Q: The target is the bacterial protease synthase and sporulation negative regulatory protein pai 1.

Target sequence: MIWQPFSMTDLMRICPVGPEDLPVLRDLAEATFLDTFSSQNAPQDVSAYTSVAFDMDKVRAEYENPHSRFYFARTGSDIAGYLKLNTGPAQTEQNLENAMEIERIYATRAFQGRGVGKRLMATALEAAQEAGVDWVWLGVWEHNQKAIAFYAHQGFEPFGRHSFRLGDDVQIDVMMRKKIAQD

Starting minibinder: DEEIDFLLKMSRFHLRHGEFDPTFRYAGRFFRLAQEAGDRERLRQAGEVFPVVHKRVEQANGVQ

Here is the predicted structure of the unmutated complex.
Amino acid sequence: MIWQPFSMTDLMRICPVGPEDLPVLRDLAEATFLDTFSSQNAPQDVSAYTSVAFDMDKVRAEYENPHSRFYFARTGSDIAGYLKLNTGPAQTEQNLENAMEIERIYATRAFQGRGVGKRLMATALEAAQEAGVDWVWLGVWEHNQKAIAFYAHQGFEPFGRHSFRLGDDVQIDVMMRKKIAQD
Amino acid sequence: DEEIDFLLKMSRFHLRHGEFDPTFRYAGRFFRLAQEAGDRERLRQAGEVFPVVHKRVEQANGVQ
Repeated sequence: MIWQPFSMTDLMRICPVGPEDLPVLRDLAEATFLDTFSSQNAPQDVSAYTSVAFDMDKVRAEYENPHSRFYFARTGSDIAGYLKLNTGPAQTEQNLENAMEIERIYATRAFQGRGVGKRLMATALEAAQEAGVDWVWLGVWEHNQKAIAFYAHQGFEPFGRHSFRLGDDVQIDVMMRKKIAQD
Repeated sequence: DEEIDFLLKMSRFHLRHGEFDPTFRYAGRFFRLAQEAGDRERLRQAGEVFPVVHKRVEQANGVQ
């Protein structure tokens, strides 16, 4: 009998984040932040922010919110992505009744272009179905045409805009939603 | 102190224009100076910028 090699898709598993994973969750969040700003930032400027933002007490408080769910996409010992879903009062906006928000959906740099985003989206839609919500929704920066196109391919459609202020500067996200079929 | 506030304004300007490296550079320097001064309000203001830029970069990368 000849052993067949596994495809990369066969090696990816979606795992709920457990309490034993909190240091990994913090480290991933910090690493994705730092990887984003790999150009010439002074280390002390970054360290001042990251020591506060990724403090374990803050990560634990976020994780322990009963209306938030966290998932990793894992392959072997690597984390290929993560997903954060919110319901009820944990949602960042209260714009739809009986809805689930995708707050974060992310493929890590080493695994971009490998279908991780589609796999995490499937997980979110499955979680929404199991929760009995009518809608899944997200906000996406108005100029992120690639992400908007990806969500449209997943069956999301625009339903509004969310503006928010950083001082006098107004920022805009497109709000997109997908109706969840009832069984 | 007006020069500190200029750093924050520049970070917000670059964030609105999708220029994330300069967003982070200006906001990071602003945050460090606010922290050294013990200025809680300026720390709060910087803390509003970093989550936004972080999420936007994640979204730019996360659906590839």

A: All structures and binding outcomes here come from computed models of the complex, not from measurements.

Q: Binder Asp21, in helix 2, only grazes target Thr36, Phe37 and Asn41. In which direction does glutamine in its place push binding?

A: Upward, by prediction, so this becomes the baseline. Gln21 hydrogen-bonds to the target's Thr36 backbone and rests against Phe37 and Gln40. Its longer reach and ability to donate a hydrogen bond probably help.

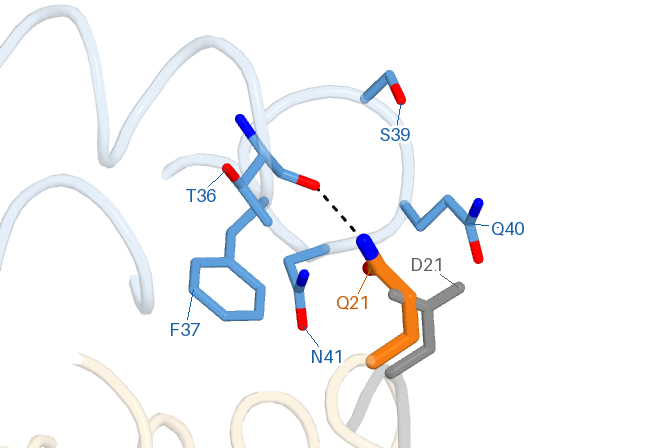
Glutamine (orange) in place of binder Asp21 (gray), with target residues including Thr36, Phe37 and Gln40 in blue. In every panel, a dashed line is a polar contact in that particular model; a bond that most other predictions lack is treated as absent in the text.

Q: Binder Arg29 forms a salt bridge with target Asp45, while binder Arg56 touches target Trp141 and hydrogen-bonds to Gln171. Should methionine in place of Arg29, with leucine in place of Arg56, be considered a gain-of-binding variant?

A: No, predicted binding falls sharply, and the baseline stays. The variant cannot be placed reliably on the target, so its contacts offer no explanation.

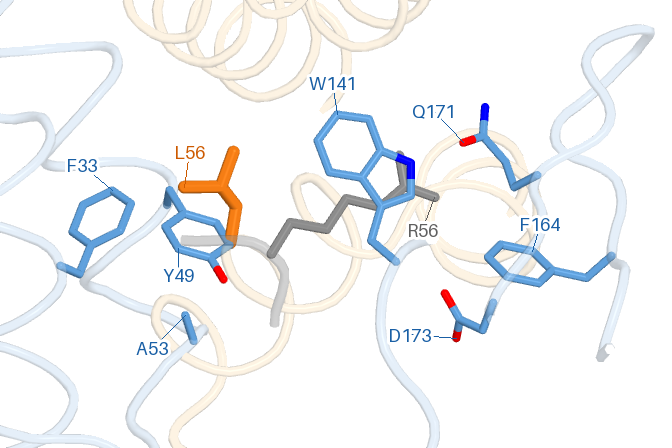
Leucine in place of binder Arg56, overlaid on the baseline pose near target Trp141 and Gln171.

Q: In binder helix 3, Phe50 lies against target Tyr49, and neighboring Pro51 has no consistent contact. Which way does affinity move with leucine in place of Phe50 and aspartate in place of Pro51?

A: Upward in the models, and both are kept. Leu50 still touches target Tyr49, and Asp51 hydrogen-bonds to it, while binder His54 stops doing so. Removing proline may also steady the helix, but neither substitution can be credited alone.

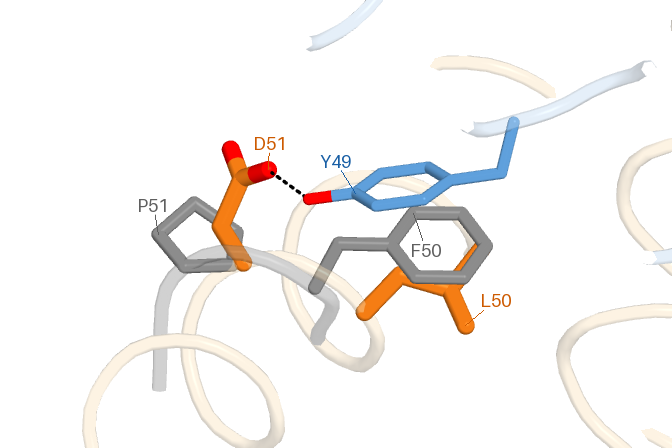
Leucine and aspartate in place of binder Phe50 and Pro51, beside target Tyr49.

Q: Binder Gln35 skims target Ala48 and Val52; the binder's terminal Gln64 meets target Gln112 and Gly113. Hypothetically, would phenylalanine in place of Gln35 and aspartate in place of Gln64 make binding worse or better?

A: Neither, as computed, so neither is kept. Phe35 touches target Val52, and Asp64 hydrogen-bonds to the target backbone at Gly115, Val116 and Gly117, perhaps just trading one set of contacts for another.

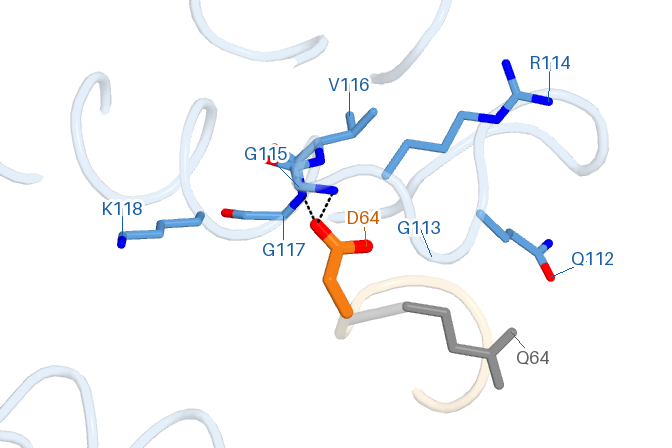
Aspartate in place of binder Gln64, near target Gly115, Val116 and Gly117.

Q: Binder Arg56 now forms a salt bridge with target Asp173, besides contacting Trp141 and Gln171. With only leucine in place of Arg56, is binding stronger or weaker?

A: About equal in prediction; the baseline stands. Leu56 retains only target Trp141, so the polar contacts seem dispensable. The earlier sharp loss therefore probably involves replacing binder Arg29, though the baseline has since changed.

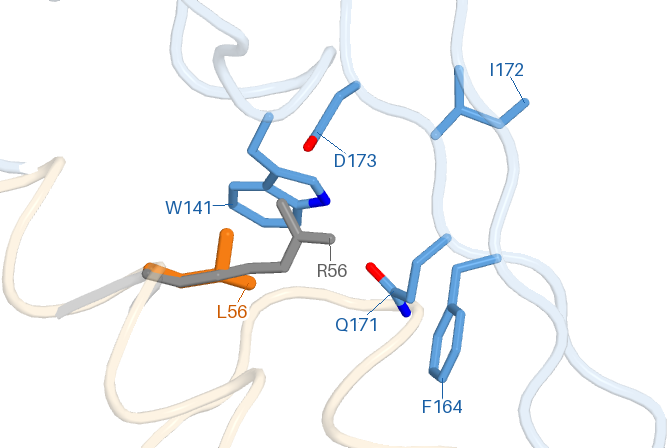
Leucine in place of binder Arg56, near target Trp141, Gln171 and Asp173.

Q: Binder Gly28 hardly reaches target Asp45; binder Arg32 forms a salt bridge with it and touches target Gln44 and Ala48. Where do lysine in place of Gly28 and serine in place of Arg32 push binding?

A: Downward, the models say, and both are dropped. Lys28 pairs with target Asp45 and hydrogen-bonds to Asn41, but Ser32 makes no lasting contact. The new bridge may not replace everything arginine supplies.

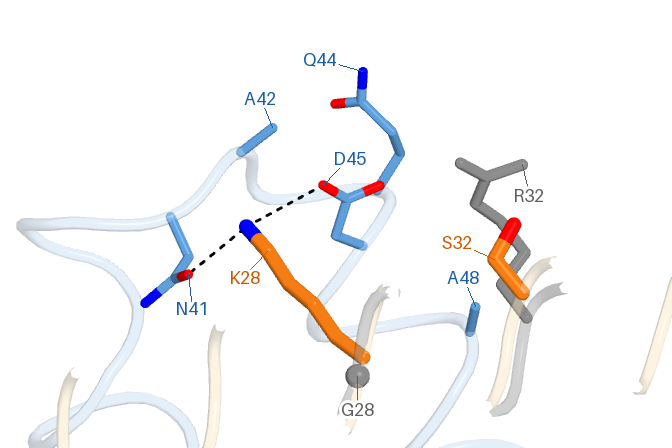
Lysine and serine in place of binder Gly28 and Arg32, near target Asn41, Gln44 and Asp45.

Q: Binder Asn61 rests on target Gln112. Does threonine in place of Asn61 count as a gain of binding?

A: No, it is predicted to be neutral and is not kept. Thr61 hydrogen-bonds to target Gln112 through its own backbone, so the side chain may matter little.

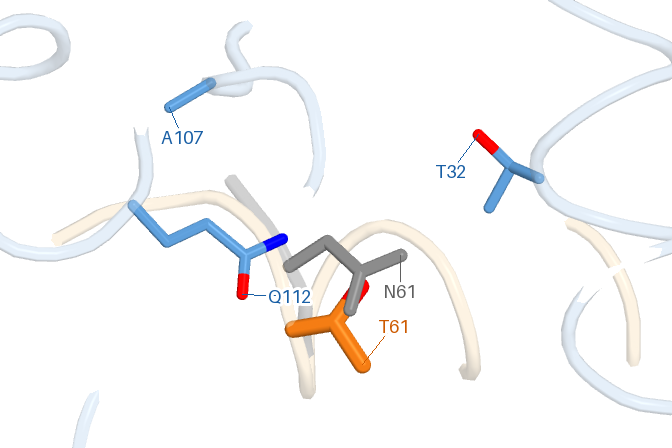
Threonine in place of binder Asn61, near target Ala107 and Gln112.

Q: Binder Phe31, in helix 2, covers target Ala48, Tyr49 and Val52. Which direction does affinity move with valine in its place?

A: Steeply downward, by prediction, so Phe31 stays. Val31 reaches only target Ala48, and binder Arg32 loses packing against target Asp45. Valine appears too small for this hydrophobic patch.

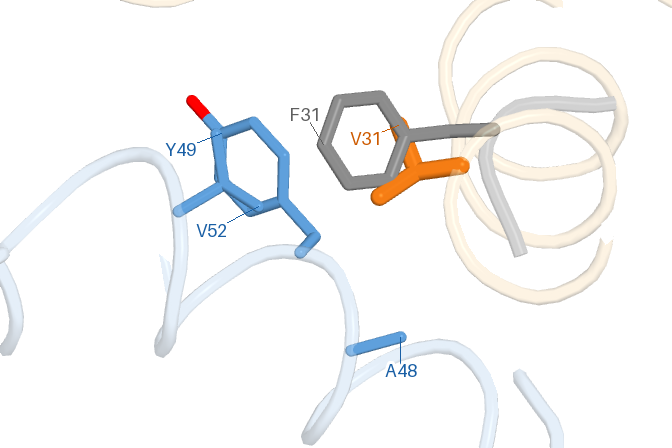
Valine in place of binder Phe31, facing target Ala48, Tyr49 and Val52.

Q: Binder Arg25 brushes target Asn41, and Val63, in the binder's tail, contacts target Lys146, Ala147, Phe150 and Tyr151. Would lysine in place of Arg25 and alanine in place of Val63 make binding worse or better?

A: Neither, in the models; the baseline is unchanged. Lys25 remains peripheral, and Ala63 keeps only target Ala147. The contacts do not explain why the lost packing costs so little.

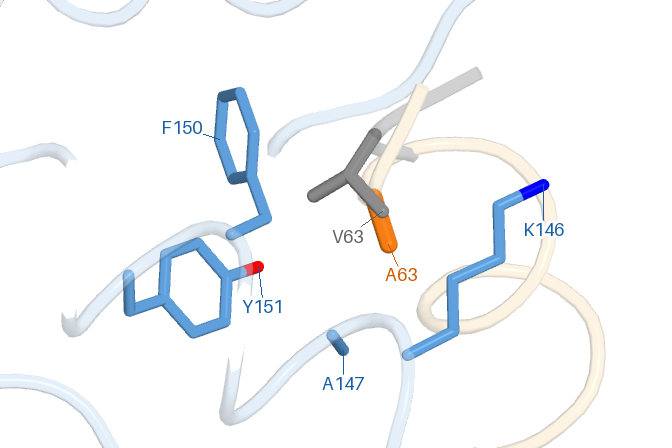
Alanine in place of binder Val63, near target Ala147, Phe150 and Tyr151.

Q: Binder Gln21 bonds to the target's Thr36 backbone and touches Phe37 and Gln40. Pick the word for binding with serine in its place: stronger or weaker?

A: Weaker, as computed, so Gln21 remains. Ser21 only skims target Phe37 and Gln40 and is probably too short to make the hydrogen bond.

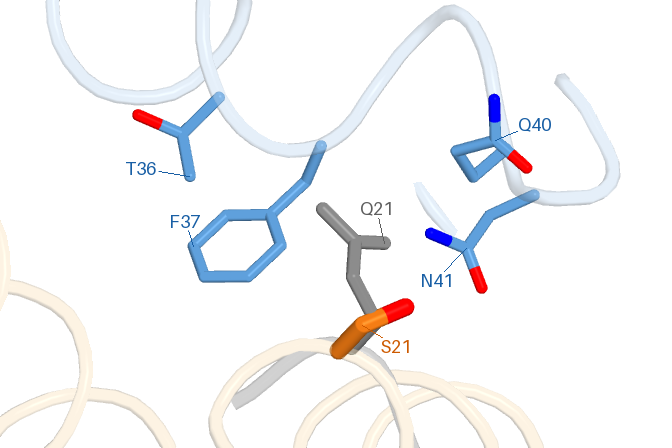
Serine in place of binder Gln21, near target Thr36, Phe37 and Gln40.

Q: Binder Phe24, in helix 2, nestles among target Phe33, Phe37, Asn41, Asp45 and Val46. In which direction does leucine in its place push binding?

A: Downward, by prediction, so Phe24 stays. Leu24 keeps just target Phe33 and Phe37, and binder Phe20 loses touch with the latter. Leucine likely fills the space less completely.

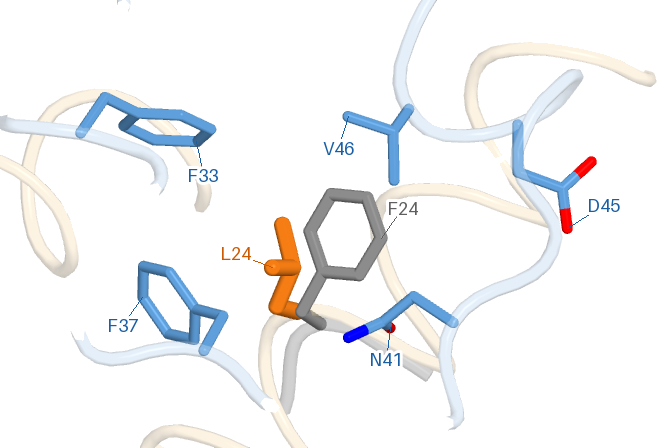
Leucine in place of binder Phe24, among target Phe33, Phe37 and Val46.

Q: Binder Phe24 occupies that site, and binder Asp51 hydrogen-bonds to target Tyr49. Is tyrosine in place of Phe24, with leucine in place of Asp51, a gain-of-binding variant?

A: No, it is expected to lose binding and is set aside. Tyr24 keeps the ring's contacts except target Asp45, while Leu51 scarcely meets target Tyr49. The lost hydrogen bond, the added hydroxyl or both could be responsible.

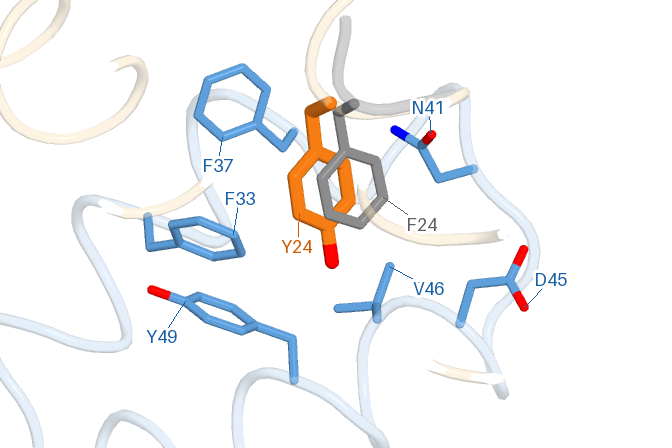
Tyrosine in place of binder Phe24, among target Phe33, Phe37, Asn41 and Val46.

Q: Binder Glu58, in helix 3, forms a salt bridge with target Arg104 and touches Tyr106. Which way does affinity move with tryptophan in its place?

A: Downward in the models, so Glu58 stays. Trp58 lies against both target residues, but that apparently cannot make up for the lost charge pair.

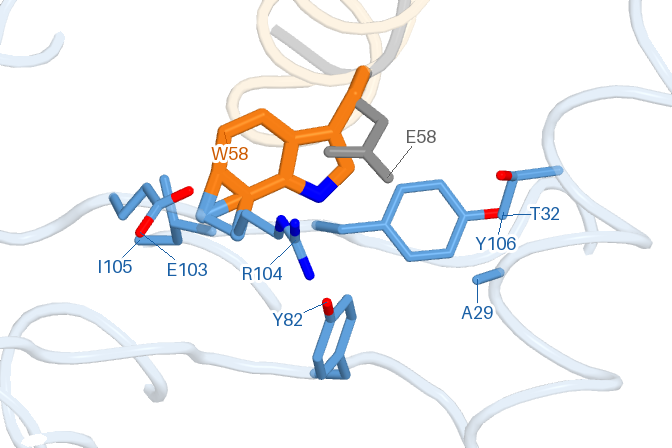
Tryptophan in place of binder Glu58, beside target Arg104 and Tyr106.

Q: Binder Glu48, in the same helix, leans on target Leu166. Hypothetically, would leucine in its place make binding worse or better?

A: Neither, by prediction, and the baseline holds. Leu48 touches the same residue, so extra hydrophobicity seems to add little here.

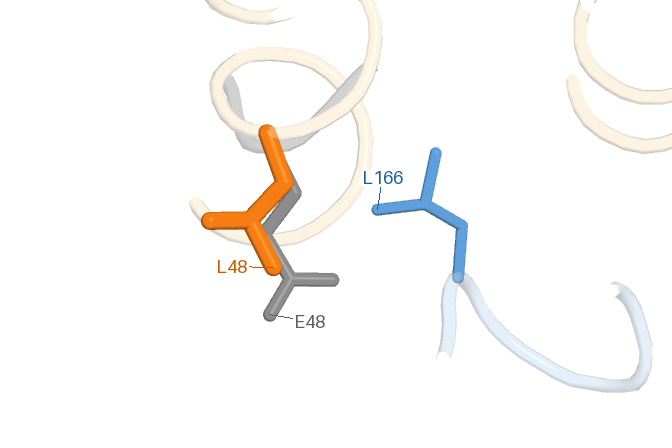
Leucine in place of binder Glu48, beside target Leu166.

Q: Binder Leu15, in helix 1, touches target Gln171; binder Phe30 has no regular target partner. With isoleucine in place of Leu15 and alanine in place of Phe30, is binding stronger or weaker?

A: Stronger, as modelled, and both join the baseline. Ile15 meets target Leu166, while Ala30 still lacks a partner. Binder Arg12 gains contact with target Gly167 but loses its hydrogen bond to the Leu166 backbone. Helix 1 may sit better, though the substitutions' effects cannot be separated.

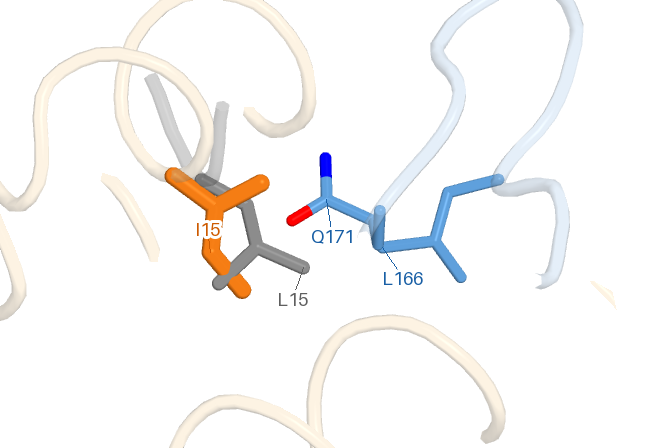
Isoleucine in place of binder Leu15, near target Leu166 and Gln171.

Q: Binder Gln21 still bonds to target Thr36, and binder Gly62 lightly contacts target Ile105, Tyr106, Ala107 and Gly117. Where do tyrosine in place of Gln21 and phenylalanine in place of Gly62 push binding?

A: Downward, by prediction; neither is kept. Tyr21 touches target Thr36 and Phe37 without the hydrogen bond. Phe62 lies against target Ile105, Tyr106, Gly117, Phe150 and Tyr151. The missing bond, or crowding by either ring, may outweigh that added packing.

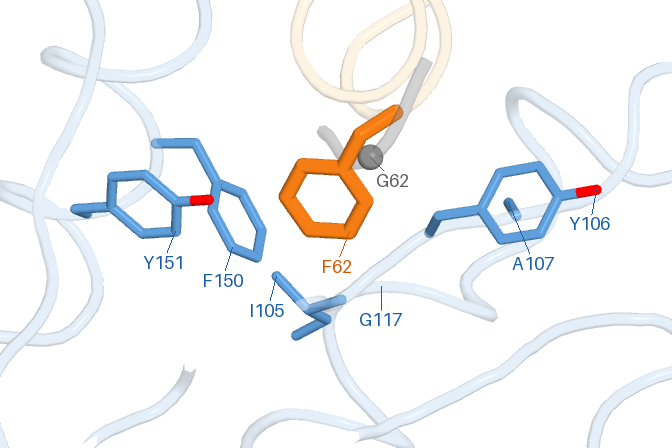
Phenylalanine in place of binder Gly62, among target Ile105, Tyr106, Phe150 and Tyr151.

Q: Binder Phe24 contacts target Phe33, Phe37, Asn41 and Val46; binder Val63 contacts target Lys146, Ala147 and Phe150. Should arginine in place of Phe24, with leucine in place of Val63, be considered a gain-of-binding variant?

A: No, computed binding drops, and the baseline stays. Arg24 hydrogen-bonds to target Thr36 and the Phe33 backbone but leaves Phe37, as do binder Phe20 and Val53. Leu63 touches target Ile105, Ala147, Phe150 and Tyr151. Lost aromatic packing is a plausible cause, though Leu63 may contribute.

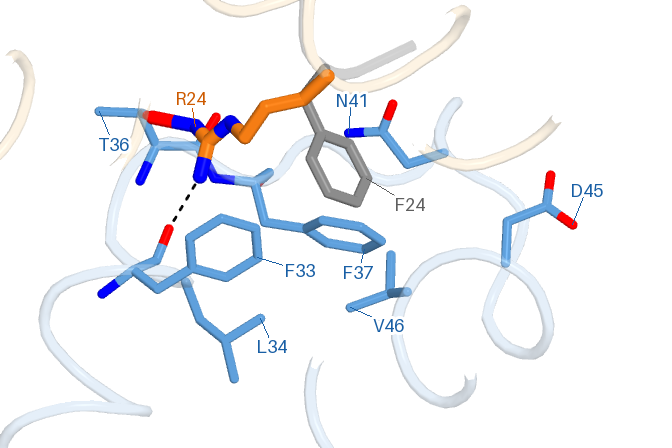
Arginine in place of binder Phe24, near target Phe33, Thr36 and Phe37.

Q: Which design is best overall?

A: The one carrying Ile15, Gln21, Ala30, Leu50 and Asp51. It is predicted to bind far better than the start, with a confidently modelled interface.

Its sequence: DEEIDFLLKMSRFHIRHGEFQPTFRYAGRAFRLAQEAGDRERLRQAGEVLDVVHKRVEQANGVQ

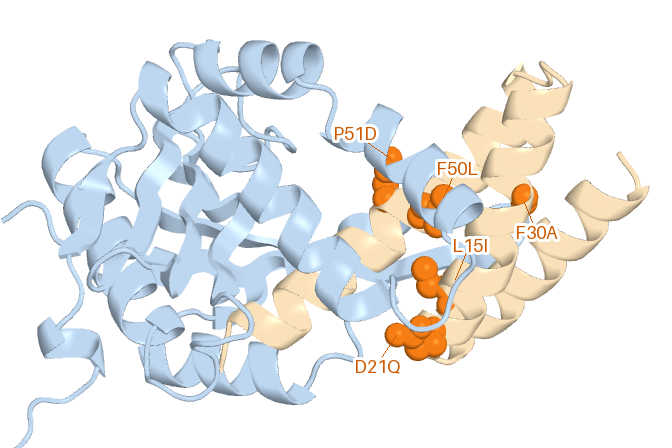
The final complex, with the target pale blue, the binder pale orange and side chains that differ from the start as orange spheres.

Q: What does this target want from a binder?

A: The predictions favor phenylalanines at binder positions 24 and 31, covering the target's patches around Phe33 and Phe37 and around Tyr49. They favor glutamine at binder position 21 to reach the target's Thr36 backbone, and an acidic residue at 58 facing target Arg104. Paired substitutions also suggest keeping binder Arg29 and Arg32 near target Asp45, binder Leu50 and Asp51 at target Tyr49, and binder Ile15 together with Ala30.

The models disfavor shrinking either phenylalanine, especially Phe31, or giving up the polar contacts at binder positions 21 and 58 for bulk. Binder positions 25, 35, 48, 56, 61, 63 and 64 each tolerate a substitution without predicted gain, so adding contacts is not enough by itself.